Q: The target is the ribosomal protein S18 acetylase RimI-like enzyme from Bacteroidota, possibly just one domain of it.

Target sequence: MNPHLRTLTLTDAEAITNLSSQLGYQASVDQTKVWLQEILENKDHCTFGAVLGDKLMGWVHGFYTLHLESGAFVEIGGLVVDETCRRTGAGRKLVEQVLAWAKQKGVGKVRVRCNTKRTDSHTFYKAIGFEEVKEQKVFSILC

Starting minibinder: GVDYLDAADPFGVDPNATESYIRKFVIPVDIPEDGVIDESNLKLIWLYVVNTYDAEDDDLEIIAWIFDTEEEAEAAARQ

Backbone model:
Amino acid sequence: MNPHLRTLTLTDAEAITNLSSQLGYQASVDQTKVWLQEILENKDHCTFGAVLGDKLMGWVHGFYTLHLESGAFVEIGGLVVDETCRRTGAGRKLVEQVLAWAKQKGVGKVRVRCNTKRTDSHTFYKAIGFEEVKEQKVFSILC
Amino acid sequence: GVDYLDAADPFGVDPNATESYIRKFVIPVDIPEDGVIDESNLKLIWLYVVNTYDAEDDDLEIIAWIFDTEEEAEAAARQ
Repeated sequence: MNPHLRTLTLTDAEAITNLSSQLGYQASVDQTKVWLQEILENKDHCTFGAVLGDKLMGWVHGFYTLHLESGAFVEIGGLVVDETCRRTGAGRKLVEQVLAWAKQKGVGKVRVRCNTKRTDSHTFYKAIGFEEVKEQKVFSILC
Repeated sequence: GVDYLDAADPFGVDPNATESYIRKFVIPVDIPEDGVIDESNLKLIWLYVVNTYDAEDDDLEIIAWIFDTEEEAEAAARQ
């Protein structure tokens, strides 16, 4: 019940892929390896895993970014915890690692965006009275 | 992309609080470049947290500013 934390390595790619699939992401293990290798080689990115025994039960990805109009912050790009390990504090421990990494990087601002369209989160936030504050439109093109 | 069951509280969001608050966190003192994280040497930090909910896209944006003392976090919240 007490997961320990470590950094990720390329040998985690299959477990990362399986964890992400619980949320409906469709990447292959090979695609995950490519992305993970690039992330691991970039010192403006961090990754951590929550491990129970030898099994990866969750992961987090954070990265430094600099916006011309608003300055530097660390973004939490992804956070996944195995459904059997949820509500054990693993997600909080993973976020704590990104906070520590941000401080080590000299950055005092961290941002996360999460999709609340999943039933539990959607119901939760609406029931506590959150209101719309901002609407954005996103455009994309495939090249 | 955050799993909101555990990630709906990545900074300890209080569902009964206003859109902003101050919260205490515990983090490790040292982070190695790789390998196992030493969880035996921890320190306190304080966050000033602001959250924004987008009802049309059901997105929650959470921004946290990190401080070493509660007084600094409180001062930031007044700015």

A: All structures and outcomes here are computed rather than measured, with effects on binding inferred from models of the complex.

Q: What does Y4R do in the loop at the binder's N-terminus?

A: It comes out level with the starting design in the prediction. Y4 rests against the target's S121, while arginine finds no lasting partner, which suggests the aromatic contact matters little. The binder's D54 gains a salt bridge to the target's R113, but the start remains the working design.

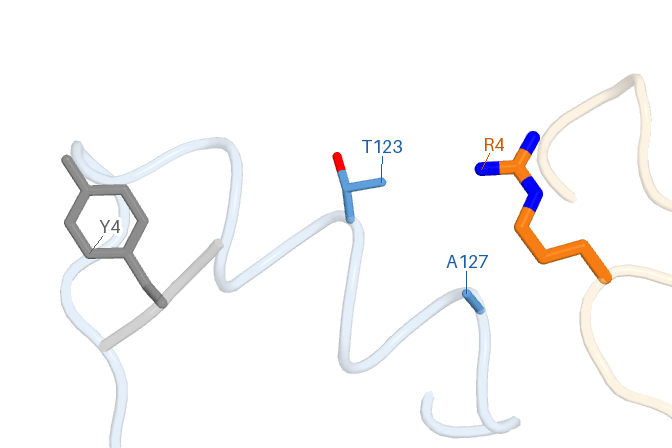
Y4R near the target's T123 and A127, with the old binder overlaid on the new pose, the old side chain gray, the new one orange and target residues blue. Only one of the repeated predictions is pictured each time, with dashes for its possible hydrogen bonds; the discussion ignores those that don't recur across predictions.

Q: What about F25Y+A64K, in the binder's first and third strands?

A: This mutant falls far behind, with no reliable pose predicted. Beforehand, F25 lies against the target's helix at R92, E96 and L99, and A64 hydrogen-bonds through its backbone to the target's V110. An added hydroxyl or a long, charged lysine may suit these partly greasy surroundings poorly, but either mutation could be responsible.

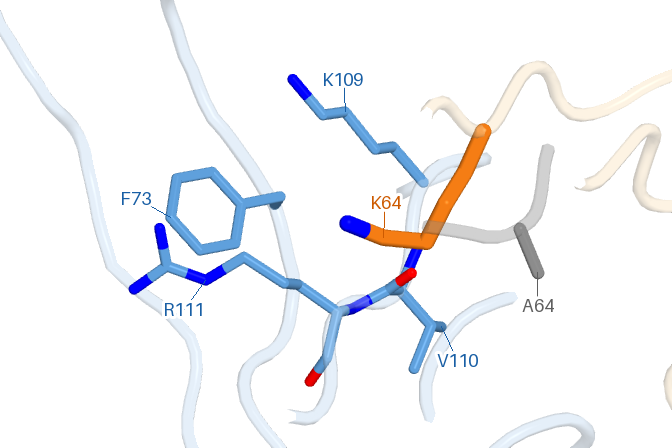
A64K overlaid on the earlier pose, near the target's F73, K109, V110 and R111.

Q: And D3E+E56D, which swaps acids in two loops?

A: The prediction is essentially a tie, so neither is kept. D3 contacts the target's L23 and forms a salt bridge with R86, whereas glutamate only grazes L23 and L79. Shortening E56 withdraws a negative charge from beside the target's E132 and E135. Lost attraction and relieved repulsion may cancel, or both may be minor.

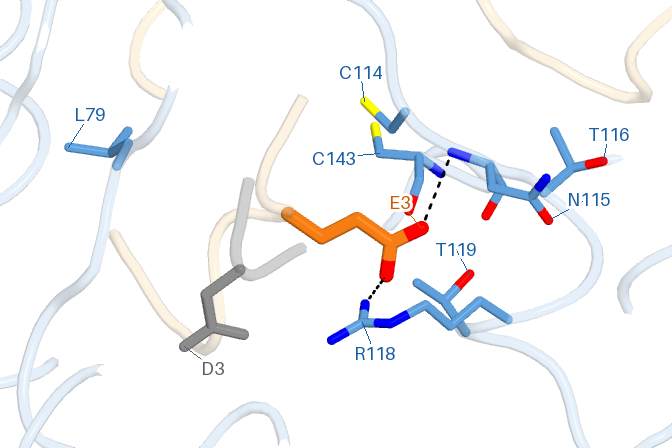
D3E with target residues including L79, C114, N115 and T116.

Q: How does D34N+D57R fare, with both mutations in loops?

A: It comes out ahead in the prediction and becomes the working design. Residue 34 only brushes the target's T7, before and after. D57 hardly reaches the target's N115 and Q136, but R57 lies against R113. Although those charges match, arginines can stack, and the binder's D54 and E61 gain salt bridges to R113 that may offset the repulsion. These gains come with the loss of the binder's L5 contact with R86 and its D58 contact with K117.

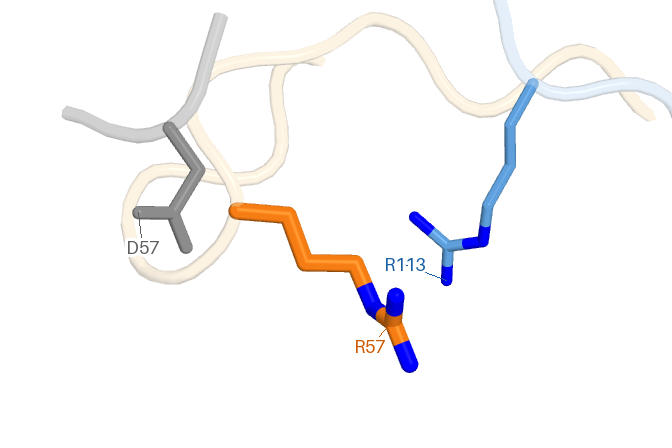
D57R beside the target's R113, with the old binder overlaid on the new pose.

Q: What happens with D54Y+A64E, in the second and third strands?

A: The mutant lands far behind, and its placement on the target is uncertain. Tyrosine cannot reproduce D54's salt bridge to the target's R113, and glutamate brings a charge to the strand pairing at V110. Both mutants with a charged residue 64 lose their pose, which hints that this spot dislikes charge, though each carries another mutation.

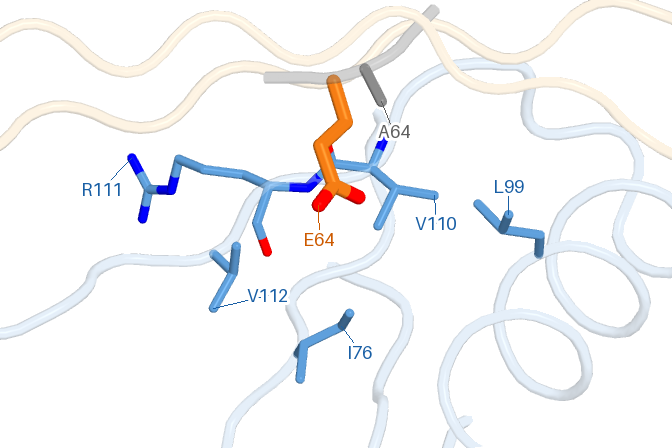
A64E overlaid on the earlier pose, near the target's I76, L99, V110 and V112.

Q: What if N34D restores the original aspartate?

A: The predicted standing hardly moves, and N34 stays. Either side chain just skims the target's T7, although the pose shifts and the binder's D59 settles against R113. This suggests that D57R supplies the earlier gain.

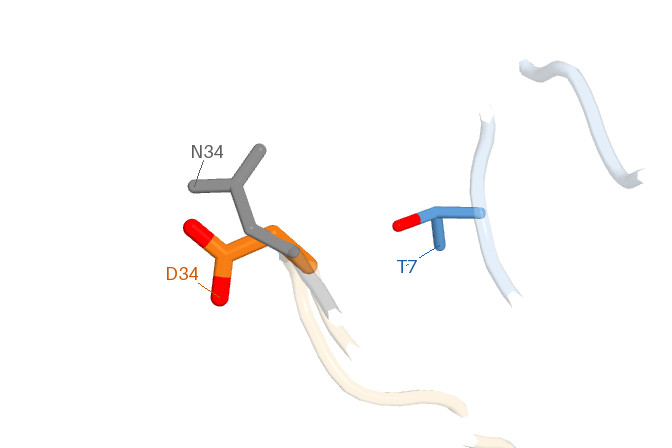
N34D beside the target's T7.

Q: How about I45L+E61R, also in the second and third strands?

A: That puts the design far behind, without a dependable pose. I45 sits against the target's L99 and K103, and E61 forms salt bridges with R111 and R113. Arginine would turn that attraction into repulsion, a likely cause, but leucine's different branching could contribute too.

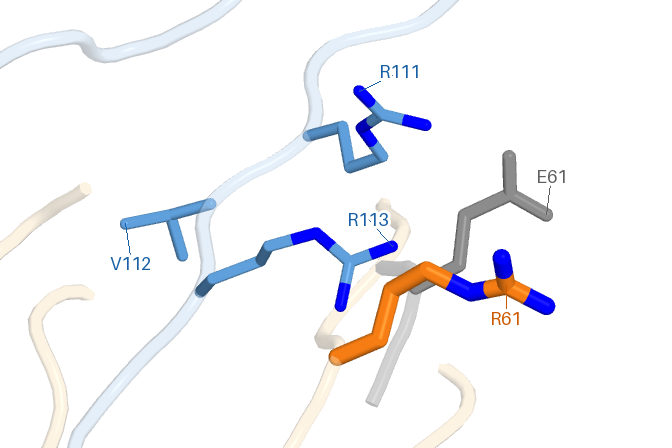
E61R with the target's R111, V112 and R113.

Q: And P28F+E61Q, in the first and third strands?

A: It comes out far behind in the prediction. P28 nestles against the target's Q97 and A100, where the bulkier phenylalanine keeps no stable contact. Q61 still hydrogen-bonds to the target's R111 and R113 but lacks the charge for salt bridges. The pose moves, and the binder's G35 and I37 lose backbone hydrogen bonds to the target's T7 and L5. The damage cannot be assigned to one mutation.

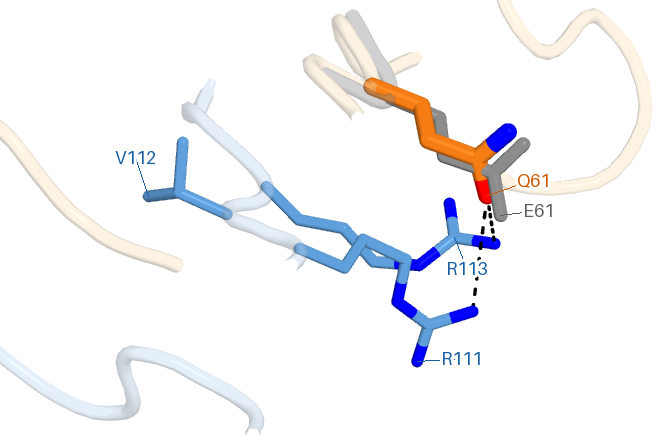
E61Q beside the target's R111, V112 and R113.

Q: What does N51Q+I63V do, in the second and third strands?

A: The pair comes out ahead, and both mutations join the working design. N51 has no regular partner, while the longer glutamine just reaches the target's F130. Valine keeps isoleucine's contacts with the target's K109 and R111, and its branched shape suits a strand. The pose shifts, but these small contact changes do not explain the gain.

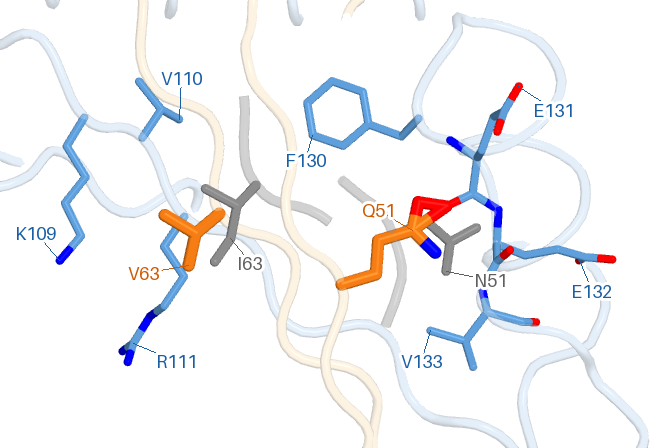
I63V and N51Q with target residues including K109, R111 and F130.

Q: What about I27R alone, in the first strand?

A: The prediction puts it far behind and finds no trustworthy pose. I27 lies on the target's helix at E96 and A100. The acid might seem to invite arginine, but this spot probably needs a compact hydrophobic group against the alanine and the glutamate's carbon stem.

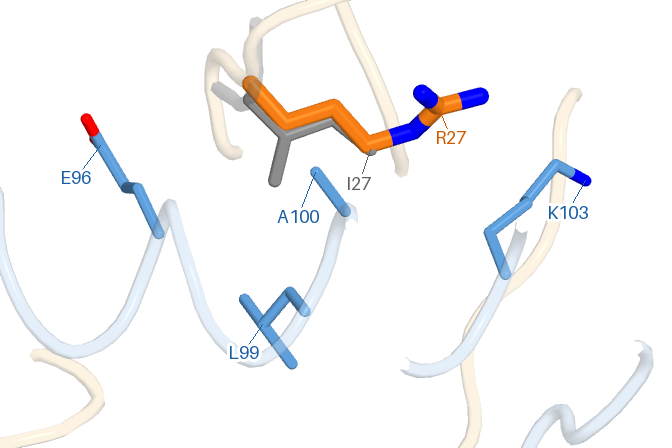
I27R near the target's E96, L99, A100 and K103.

Q: And I66V, in the third strand?

A: This mutant trails by a wide margin. Valine retains the contacts with the target's K103 and G108, including the backbone hydrogen bond to G108, but it no longer reaches L99, and the pose shifts. Isoleucine's extra carbon seems to complete the hydrophobic packing against that leucine.

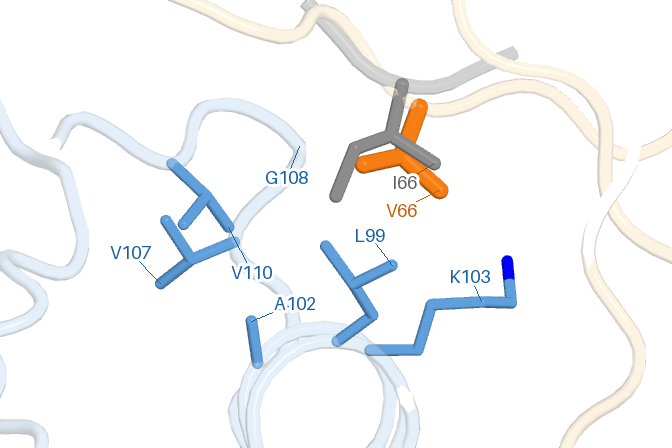
I66V with target residues including L99, K103 and G108.

Q: How does P10L+K43E do, in the N-terminal loop and second strand?

A: It comes out behind in the prediction, despite attractive local changes. P10 has no persistent contact in this working design, while leucine reaches the target's R92 and V95. E43 replaces a like-charge encounter with the target's K103 by a salt bridge. However, the pose moves and the binder's D54 and R57 both leave R113, which may outweigh the gains.

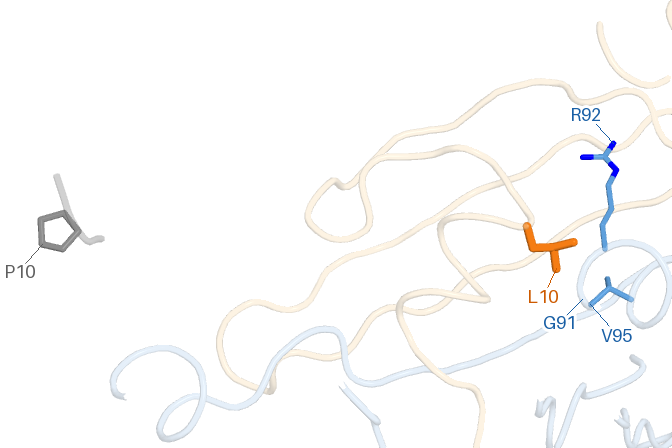
P10L near the target's G91, R92 and V95, with the old binder overlaid on the new pose.

Q: What about E61Q+A64F, both in the third strand?

A: This pair also ends up behind. Q61 again trades salt bridges for hydrogen bonds to the target's R111 and R113. F64 keeps the backbone bond to V110 and adds packing on the target's L99 and V110. As the pose shifts, though, the binder's I27, P28 and I45 lose contacts with the target's E96, A100 and L99, respectively. The ring may crowd the interface, or the missing charge may be the cost.

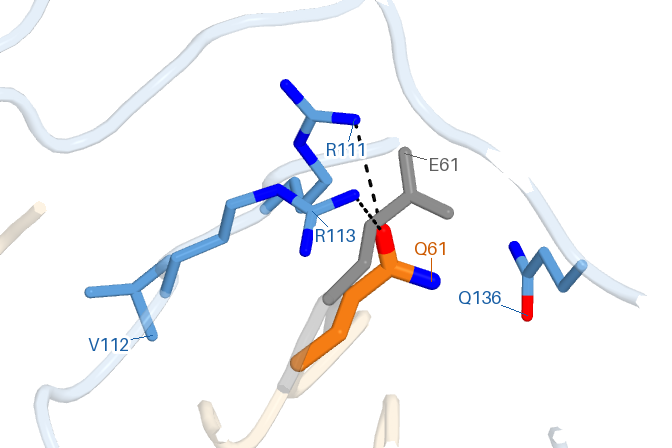
E61Q with the target's R111, V112, R113 and Q136.

Q: What does E39D do, in the loop before the second strand?

A: It moves ahead in the prediction and is carried into the working design. E39 forms a salt bridge with the target's K93, while the shorter aspartate holds no steady contact. In the shifted pose, the binder's L5 packs against the target's V81 and R86, and I31 takes over from I37 in touching Q97. Releasing the salt bridge may let the binder settle better elsewhere.

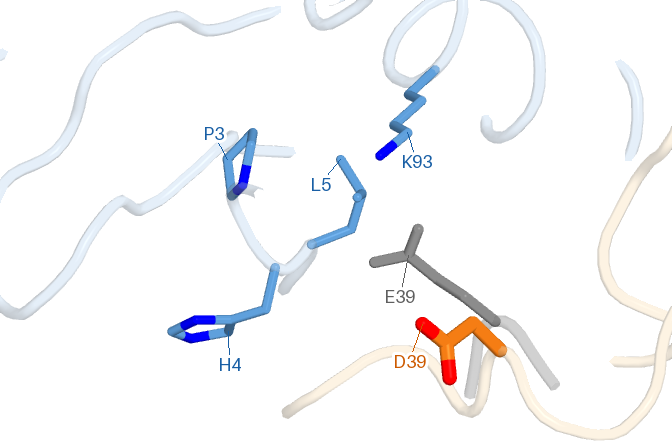
E39D near the target's P3, H4, L5 and K93.

Q: And I27R+K43E, in the first and second strands?

A: The mutant comes out far behind. R27 forms a salt bridge with the target's E96, and E43 forms one with K103. Yet residue 27 loses its packing on A100, and the neighboring binder residue P28 lifts off Q97 and A100 as the pose moves. Since I27R alone also fares badly, charge pairing appears to be a poor substitute for the isoleucine's fit.

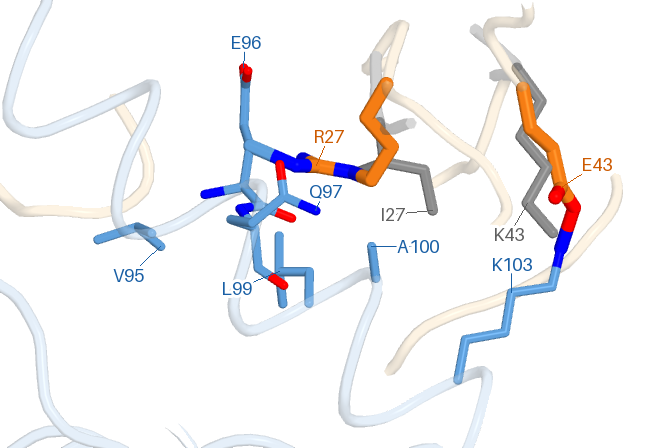
I27R and K43E with target residues including E96, A100 and K103.

Q: What happens with P10L+I22T, in the N-terminal loop and first strand?

A: The prediction leaves it far behind. P10 now touches the target's L79 and V95, and leucine retains only V95. The binder's V2 also loses its backbone hydrogen bond to R113, and its L5 leaves V81. Residue 22 has no stable target contact in either form. Losing proline's rigidity could loosen the loop, or a polar threonine could disturb the binder's own packing.

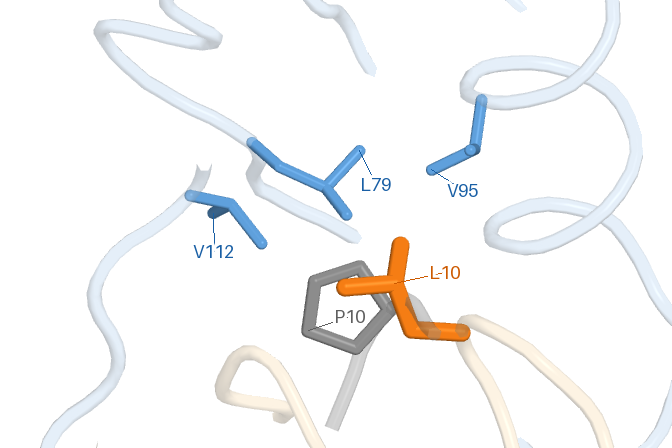
P10L with the target's L79, V95 and V112.

Q: Which design is best overall?

A: The working design carrying D34N+E39D+N51Q+D57R+I63V comes out far ahead of the start, with a confidently predicted interface.

Its sequence: GVDYLDAADPFGVDPNATESYIRKFVIPVDIPENGVIDDSNLKLIWLYVVQTYDAERDDLEIVAWIFDTEEEAEAAARQ

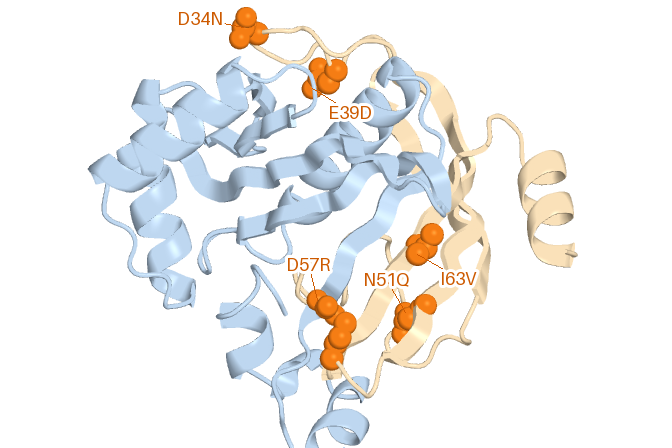
The final complex, with the target pale blue, the binder pale orange and side chains that differ from the start as orange spheres.

Q: What does this target want from a binder?

A: The predictions favor a strand that pairs with the target's backbone, with binder residues 60, 62, 64 and 66 meeting C114, V112, V110 and G108. Along that strand they favor glutamate at 61 for the target's R111 and R113, and a small alanine at 64, although both positions change only in paired mutations. D54, D59 and the stacking R57 also gather around R113.

Against the target's helix from R92 to K103, the models favor close hydrophobic packing by the binder's F25, I27, P28, I45 and I66. The clearest cases are isoleucine at 27 and at 66, where single mutations are very costly. The binder's L5, P10 and F11 cover the patch around the target's L79 and V95, while G35 and I37 hydrogen-bond to the target's N-terminal strand. Positions 4 and 34 tolerate the changes tried, and 39 does better with the shorter acid.

The predictions argue against arginine at 27, shortening 66 and, less certainly, charge or bulk at 64, removing the acid at 61 or replacing the prolines at 10 and 28. They also give no reason to pursue a new salt bridge at the expense of existing packing.